Designing an antibody Fv against ArsD

The target is the arsenical resistance operon trans-acting repressor ArsD from Verrucomicrobiota: MKTIQVYDPAMCCSTGICGTNVDPDLVNFAAMLSQLSGQGVKVERQNLGQQPMAFAQNPAVKDALQKEGTAVLPLIFLDGEIYMKGRYPNHDERPAFFRAALGIKEEAAS

The starting Fv has a heavy chain (HC) and a light chain (LC), each numbered sequentially: VH: QVQLVQSGAEVKKPGASVKVSCKASGYTFTKYWMHWVRQAPGQGLEWMGYIDPEDGETKYNEKFRGKATMTSDTSASTAYMELSSLRSDDTAVYYCARLSSTKTGVHYWGQGTTVTVSS VL: DIVMTQSPSTLSASVGDRVTITCKASQDILQLLAWYQQKPGKAPKLLISDAEKLASGVPSRFSGSGSGTEFTLTISSLQPDDFATYFCQQDHSLSITFGQGTKLEIK

In silico complex, binder last:
């Protein structure tokens, strides 16, 4: 099983229910992370509004923010490698992410 | 083409052991886990466990802990599953199987190996 | 331990019928469910991945739907080749489990 790190933009809570513009992919991603954590996957989430120092202390996050600004958020890592940036996985992408987080062995995409 | 070719049918007496082989071709053997699945006569499918051929690490369904032993030989691109202390209720078809990394389900199955345990 | 329960256990139908098979999970498994067809003496054949995605080479009369705990496999117009046993399977957990099977028989 891999470690998941998520660096969220300032406008979101970890549950995905924030204000009047709920992002369905954020809500479903949060639910998926809860299920992965229940199986023993380590999940670490940082919010730019609540934990700004965590963003500065991660060199890959700092570099991405310097190059692309806050539009690069969310940044999603598996075992310290960037998996996805700028959005949460949608319906078609969540199964592959879930399997990768469990550490299922895979061949590189051709 | 990905292929999983298993060893032939076995007839064994209670108390014996059996070692089923599964030779893989058409992909990099060490880059995928090899799963084993059994099917007793007239029954459904039961997952037995997997082996990672790269480092030999295994995960067993608790039901088969101590009954099944999974190994592999990377130089021969072959996975093995050994059943010990055979009983009549070990009579089943045993499949090797490879899953996809990106989609649910078993995308490649071996042809199955029938193991019959009778006195 | 995620228990997968199929219904019905046996289904009798005629060529041309619309057939639906249900699979229920003991817990939320998102859409991490596959469907298989198995004929006597042969290994299972993958029909559906991720609850709804048709596997390569599978006829379009097969479809899947559902998420969470309840899933369906539908055959829109039954053909003679479709008389077989069907299984669901979850891999939401590394401890993979299968449904008990649904035998589809000619009426």
């Amino acid at each position: 099983m891999k470690t998941i790190q998520v660096y969220d933009p300032a406008m979101c809570c970890s549950t995905g229910i924030c204000g009047t513009n709920v992002d369905p992919d954020l809500v479903n991603f949060a639910a998926m992370l809860s299920q992965l954590s229940g199986q023993g996957v380590k999940v670490e989430r940082q919010n730019l509004g609540q934990q700004p120092m965590a963003f500065a202390q991660n060199p890959a996050v700092k570099d991405a923010l310097q190059k692309e600004g806050t539009a690069v958020l969310p940044l999603i890592f598996l075992d310290g490698e960037i998996y996805m940036k700028g959005r949460y996985p949608n319906h078609d992408e969540r199964p592959a992410f879930f399997r990768a987080a469990l550490g299922i062995k895979e061949e590189a995409a051709s | 083409q990905v292929q999983l070719v298993q060893s032939g049918a076995e007839v064994k007496k209670p108390g014996a052991s059996v070692k089923v082989s599964c030779k893989a071709s058409g992909y990099t053997f060490t880059k995928y886990w090899m799963h084993w699945v059994r099917q007793a006569p007239g029954q459904g499918l039961e997952w037995m466990g997997y082996i990672d051929p790269e480092d030999g690490e295994t995960k067993y369904n608790e039901k088969f802990r101590g009954k099944a032993t999974m190994t592999s030989d990377t130089s021969a691109s072959t996975a093995y599953m050994e059943l010990s202390s055979l009983r009549s209720d070990d009579t089943a078809v045993y499949y090797c199987a490879r899953l996809s990394s990106t989609k649910t389900g078993v995308h490649y199955w071996g042809q199955g190996t029938t193991v019959t345990v009778s006195s | 331990d995620i228990v997968m329960t199929q219904s019905p256990s046996t289904l009798s139908a005629s060529v041309g019928d619309r057939v639906t098979i249900t699979c229920k999970a003991s817990q939320d498994i998102l859409q991490l469910l596959a469907w298989y067809q198995q004929k006597p003496g042969k290994a299972p054949k993958l029909l559906i991945s991720d609850a709804e995605k048709l596997a390569s080479g599978v006829p379009s009369r097969f479809s899947g739907s559902g998420s969470g705990t309840e899933f369906t496999l539908t055959i829109s117009s039954l053909q003679p080749d479709d008389f077989a046993t069907y299984f669901c399977q979850q891999d939401h957990s590394l401890s993979i489990t299968f449904g008990q099977g649904t035998k589809l028989e000619i009426k």

All structures and binding effects here come from computation, not from experiment.

What happens to binding in the HC S101D/LC D28N candidate? It likely drops sharply. In the starting design, HC S101 rests against target E106 and hydrogen-bonds through its backbone to target R99, while LC D28 hydrogen-bonds to target Q35. An aspartate beside E106 may be repelled, but the candidate cannot be placed reliably on the target, and neither mutation can be blamed alone. The starting Fv remains the working design.

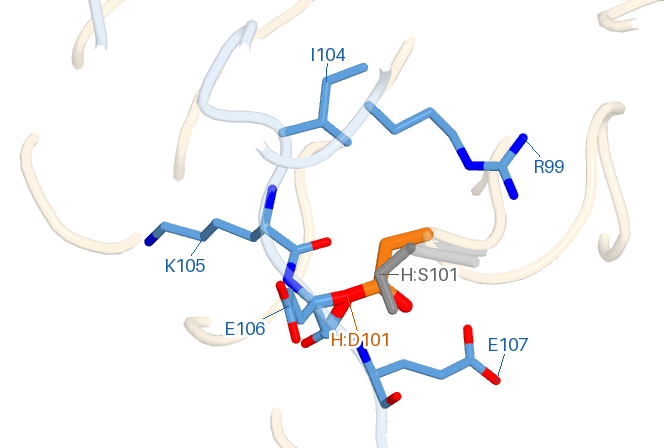
HC S101D is shown with the old side chain in gray, the new one in orange, and target R99, K105, E106 and E107 in blue. The close-ups each come from a single predicted structure, whose polar contacts are dashed; the text follows the consensus of the predictions, so the two can differ.

Does LC H92S make the Fv bind better? No, it is predicted to bind far worse. This CDR-L3 histidine hydrogen-bonds to target Q35 and Q39 and lies against target Q35 and F98. Serine is probably too small to replace that packing, although no dependable model of the complex emerges to confirm it. The mutation is set aside.

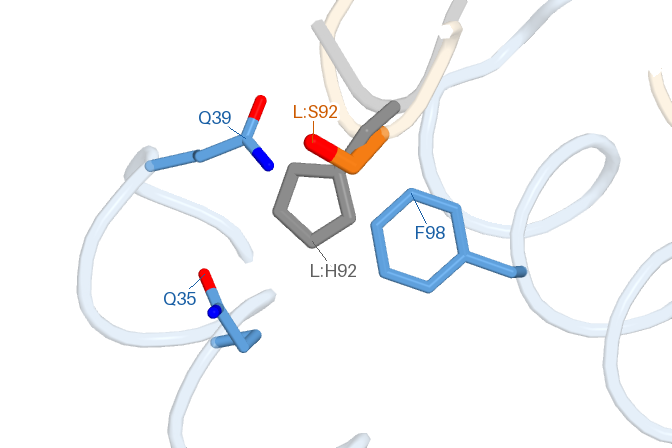
LC H92S is shown beside target Q35, Q39 and F98.

Is HC S101A/LC D28K deleterious to binding? Yes, it is predicted to be severely deleterious. Alanine removes a hydroxyl near target E106, and lysine reverses the charge of the residue that bonds to target Q35. The new binding geometry is uncertain, so the contacts cannot say which matters more. Neither mutation is kept.

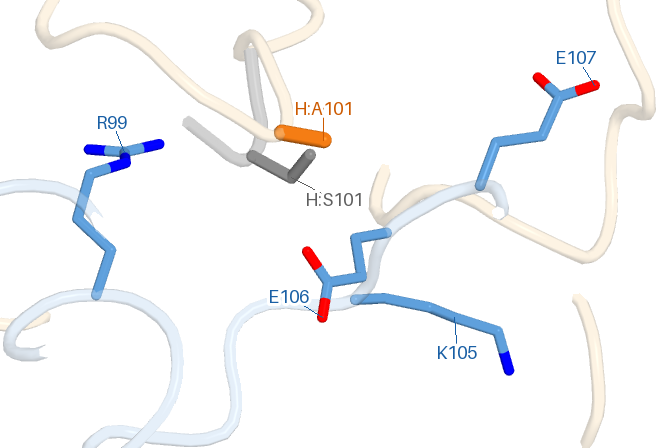
HC S101A is overlaid on the working design's pose, near target R99, K105, E106 and E107.

True or false: with LC D50I/L94G, the Fv no longer binds as well as the working design? True, it is expected to bind less well. In CDR-L2, isoleucine keeps the aspartate's contact with target P95 and also reaches target H91 and D92. In CDR-L3, however, leucine covers target L102 and I104, whereas glycine only grazes I104. Elsewhere, LC hydrogen bonds to target R99 and Q39 appear, while some HC contacts with target K105, E106 and E107 disappear. Lost hydrophobic packing may outweigh the gains, but the mutations are not tested separately. Both are dropped.

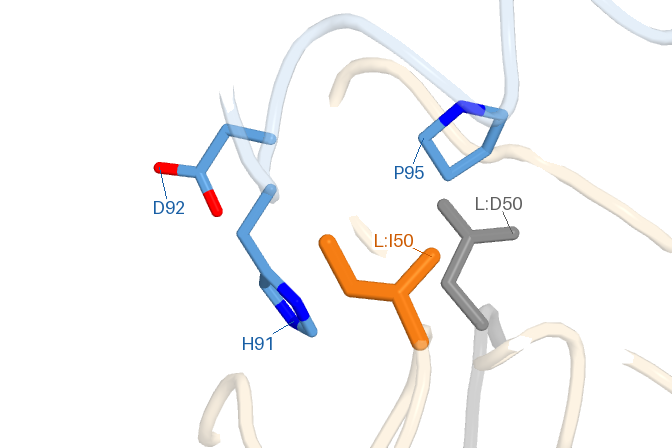
LC D50I is shown with target H91, D92 and P95.

Which direction does binding move with HC Y32H/LC L32V? Steeply downward, by prediction. HC Y32 lies against target E107 and hydrogen-bonds to it, while LC L32 sits on the nonpolar rings of target P95 and F98. Both replacements are shorter and may fail to reach these partners, though the modelled complex is too uncertain to tell. The working design is unchanged.

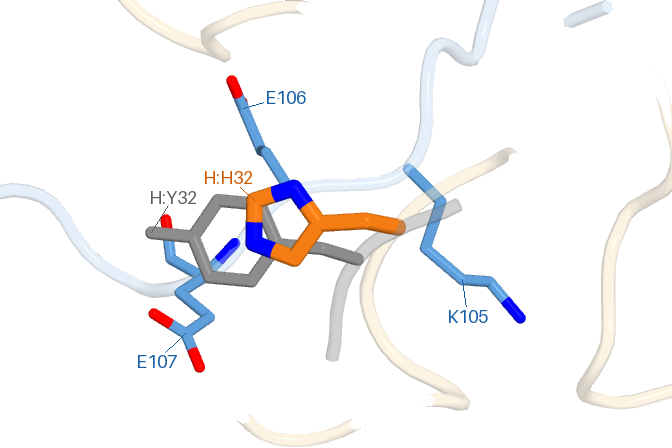
HC Y32H is shown near target K105, E106 and E107.

Does LC L32F/H92S weaken or strengthen the grip on the target? It strengthens the predicted grip. Phenylalanine meets target P95 and F98 as leucine does, but with a broader, aromatic face. Serine retains only the backbone hydrogen bond to target Q39. Around them, HC T102 gains contact with target A96, LC Q31 bonds to target R94, and LC L30 trades target F98 for A31, while the hydrogen bonds from HC Y32 to the target E107 side chain and from LC D28 to target Q35 are lost.

Because LC H92S alone fares so poorly, LC L32F accounts for the recovery, plausibly by filling the nonpolar patch more completely. Whether serine helps alongside it is unknown. This candidate becomes the working design.

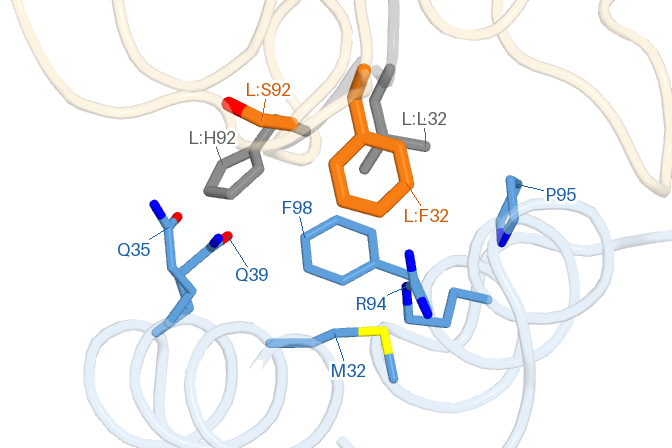
LC L32F/H92S is shown among target Q35, Q39, R94, P95 and F98.

What happens to binding with HC S101K/LC F32I? It likely falls a long way. HC S101 touches target E106, so a lysine there might seem a good charge match, but isoleucine simultaneously removes the ring from target P95 and F98. That loss is a plausible cause, as is crowding by the long lysine, and no trustworthy structure separates the two. Neither is carried forward.

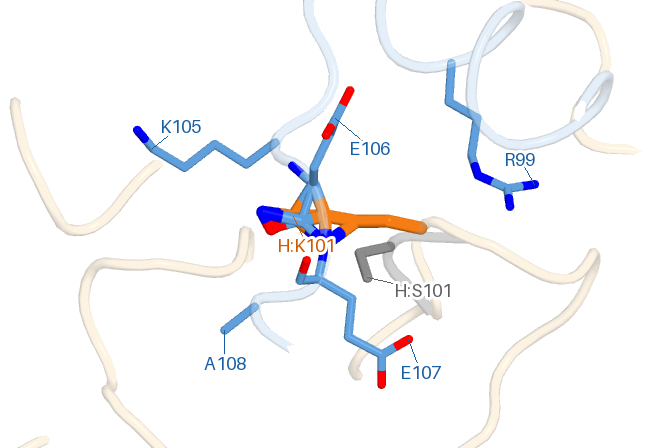
HC S101K is shown near target R99, K105, E106 and E107.

Does HC W33I improve binding? No, computed binding gets worse. This CDR-H1 tryptophan spreads across target G103, I104 and K105, whereas isoleucine makes no lasting contact with the target. The loop seems to need the reach of a large, flat side chain, which hydrophobicity alone does not supply. Tryptophan stays.

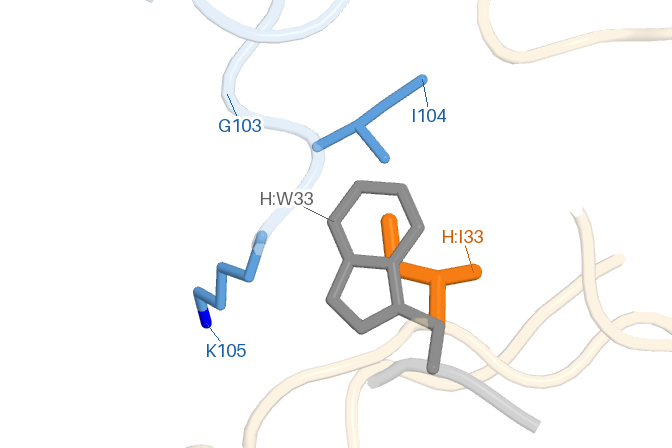
HC W33I is shown beside target G103, I104 and K105.

Is HC Y32F harmful to binding? No, it is predicted to be roughly neutral. In the working design, tyrosine lies along target E106 and E107 and hydrogen-bonds to the E107 backbone. Phenylalanine keeps the packing and gives up the bond, suggesting that the hydroxyl adds little, perhaps because water is an equally good partner. The mutation is not adopted.

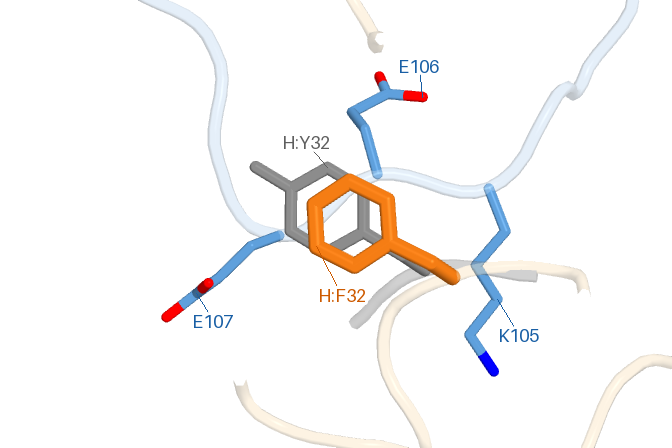
HC Y32F is shown with target K105, E106 and E107.

True or false: LC F32A/S92G binds less well than the working design? True, and the predicted loss is large. Alanine strips away the ring that covers target P95 and F98. Glycine could in principle keep serine's backbone bond to target Q39, but may loosen CDR-L3. These remain inferences, since the candidate finds no convincing position on the target. Both mutations are discarded.

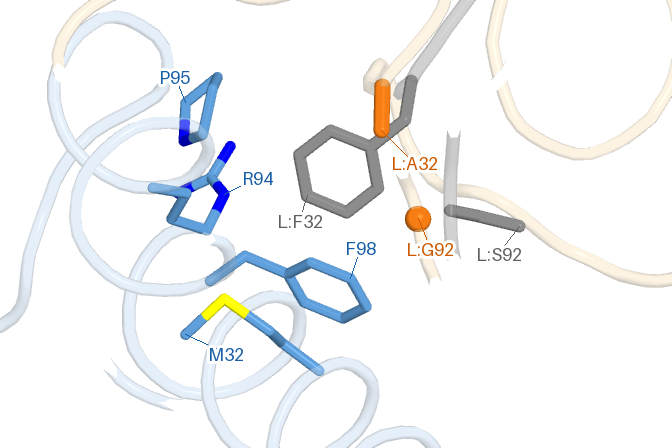
LC F32A/S92G is shown near target M32, R94, P95 and F98.

Which way does binding move with HC K31W/Y32N? Upward, in the computed comparison. HC K31 lies against target E107 and shares a backbone-to-backbone hydrogen bond with target E106, whereas tryptophan merely brushes target K105 through E107. Asparagine keeps the tyrosine's contact with E106 but not with E107. A small polar residue may suit this charged loop, but the thinner contacts do not explain the gain. Both mutations enter the working design.

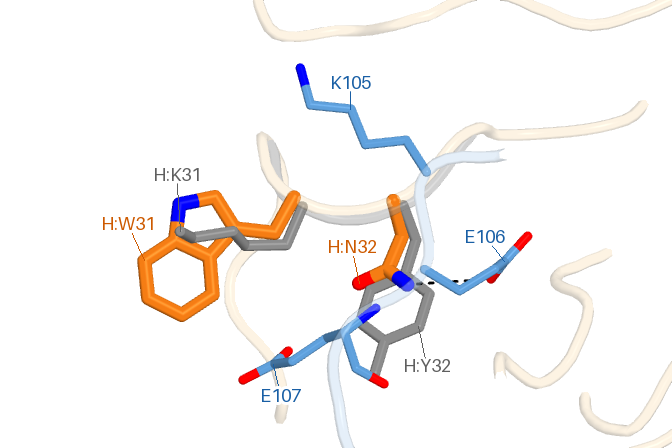
HC K31W/Y32N is shown beside target K105, E106 and E107.

Does HC W31K loosen or tighten the hold on the target? It is predicted to tighten it. In place of tryptophan's glancing contacts, the restored lysine settles against target E107, where its positive charge probably suits the acidic surroundings. Target E106 also gains a salt bridge with HC R98 and a contact with HC L99. The reversion is kept, which leaves HC Y32N as the only net change across these two improvements and so marks it as beneficial.

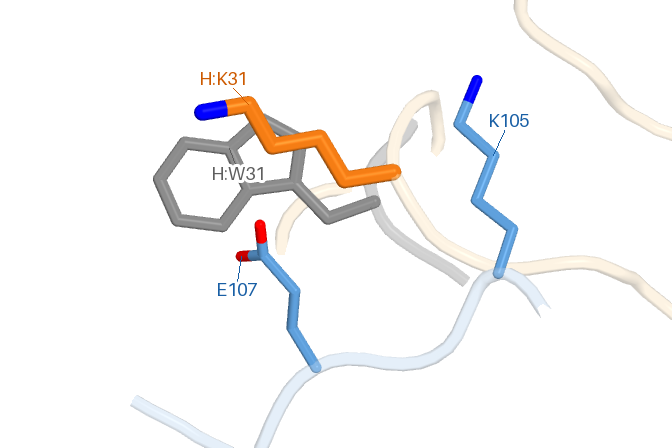
HC W31K is shown with target K105 and E107.

What becomes of binding in the HC E54F/LC F32K candidate? It likely goes down steeply. Phenylalanine cannot form the salt bridge that HC E54, in CDR-H2, makes with target K105, and lysine brings a charge to the nonpolar surface of target P95 and F98. Either could be costly, and the new contacts cannot be modelled with confidence. The working design stands.

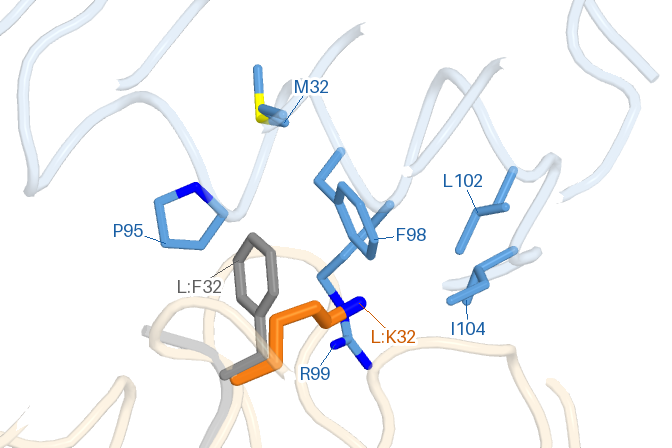
LC F32K is overlaid on the working design's pose, near target M32, P95, F98 and R99.

Does HC W33S make the Fv bind better? No, it is expected to bind worse. Serine preserves the backbone-to-backbone hydrogen bond with target K105 but loses tryptophan's packing across target G103, I104 and K105. New contacts from HC S100 to target A109 and from HC T102 to target A108 apparently do not compensate. As with isoleucine, the missing ring is the likely cause, and tryptophan is retained.

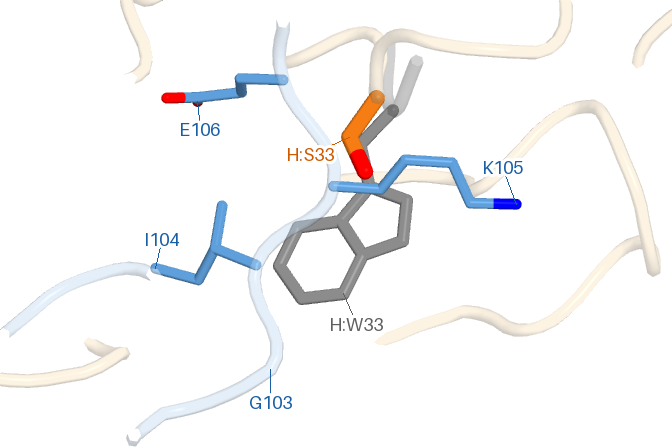
HC W33S is shown beside target G103, I104, K105 and E106.

Is LC L30K/S92R deleterious to binding? Yes, strongly so in the prediction. LC L30 nestles against target A31, M32 and Q35, and the backbone of LC S92 bonds to target Q39. Two long, positively charged side chains may crowd this helical surface or be costly to bury, though the candidate's placement is too doubtful to show either effect. Neither is kept.

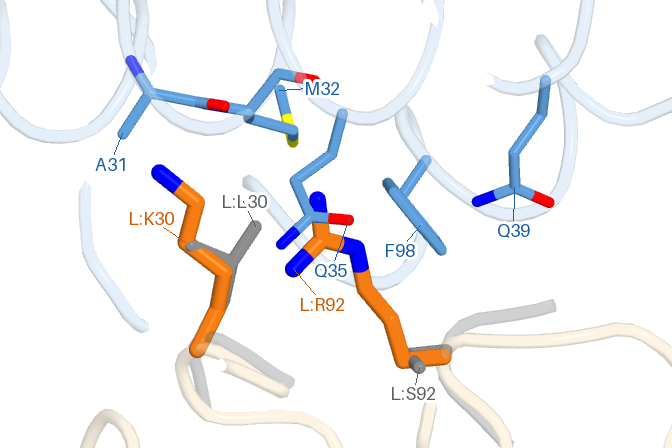
LC L30K/S92R is overlaid on the working design's pose, with target A31, M32, Q35, Q39 and F98.

The best design overall carries HC Y32N and LC L32F/H92S, has a confidently modelled interface, and is predicted to bind far better than the starting Fv: VH: QVQLVQSGAEVKKPGASVKVSCKASGYTFTKNWMHWVRQAPGQGLEWMGYIDPEDGETKYNEKFRGKATMTSDTSASTAYMELSSLRSDDTAVYYCARLSSTKTGVHYWGQGTTVTVSS VL: DIVMTQSPSTLSASVGDRVTITCKASQDILQFLAWYQQKPGKAPKLLISDAEKLASGVPSRFSGSGSGTEFTLTISSLQPDDFATYFCQQDSSLSITFGQGTKLEIK

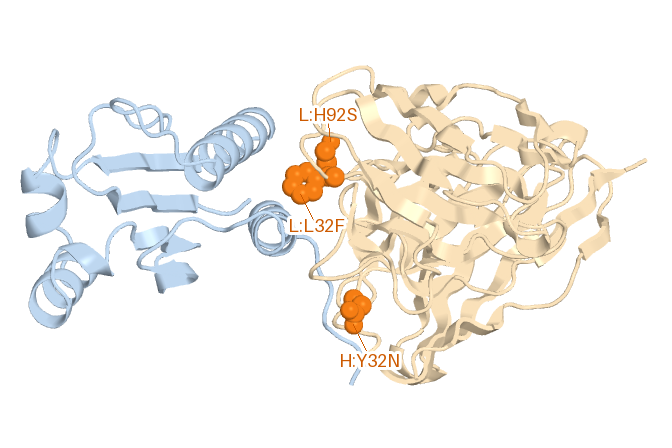
The final complex is shown with the target in pale blue, the Fv in pale orange, and the side chains changed by HC Y32N and LC L32F/H92S as orange spheres.

Against this target, the predictions favor two aromatic anchors: phenylalanine at LC 32 on target P95 and F98, and tryptophan at HC 33 across target G103 to K105. Beside the acidic target E106 and E107, they prefer lysine to tryptophan at HC 31 and asparagine to tyrosine at HC 32. Serine at LC 92 fares well only in the company of LC F32.

The favored design also keeps leucines at LC 30 and LC 94 against target M32 and I104, respectively. It pairs opposite charges too: HC D52 and E54 with target K105, HC R98 with target E106, LC D91 with target R99, and LC K53 with target D92. None of these binder residues is tested on its own.

The predictions argue against shrinking HC W33. On the less direct evidence of paired mutations, they also disfavor small, branched or charged replacements for LC F32, changes at HC S101, glycine at LC 94, and long positive side chains at LC 30 and LC 92.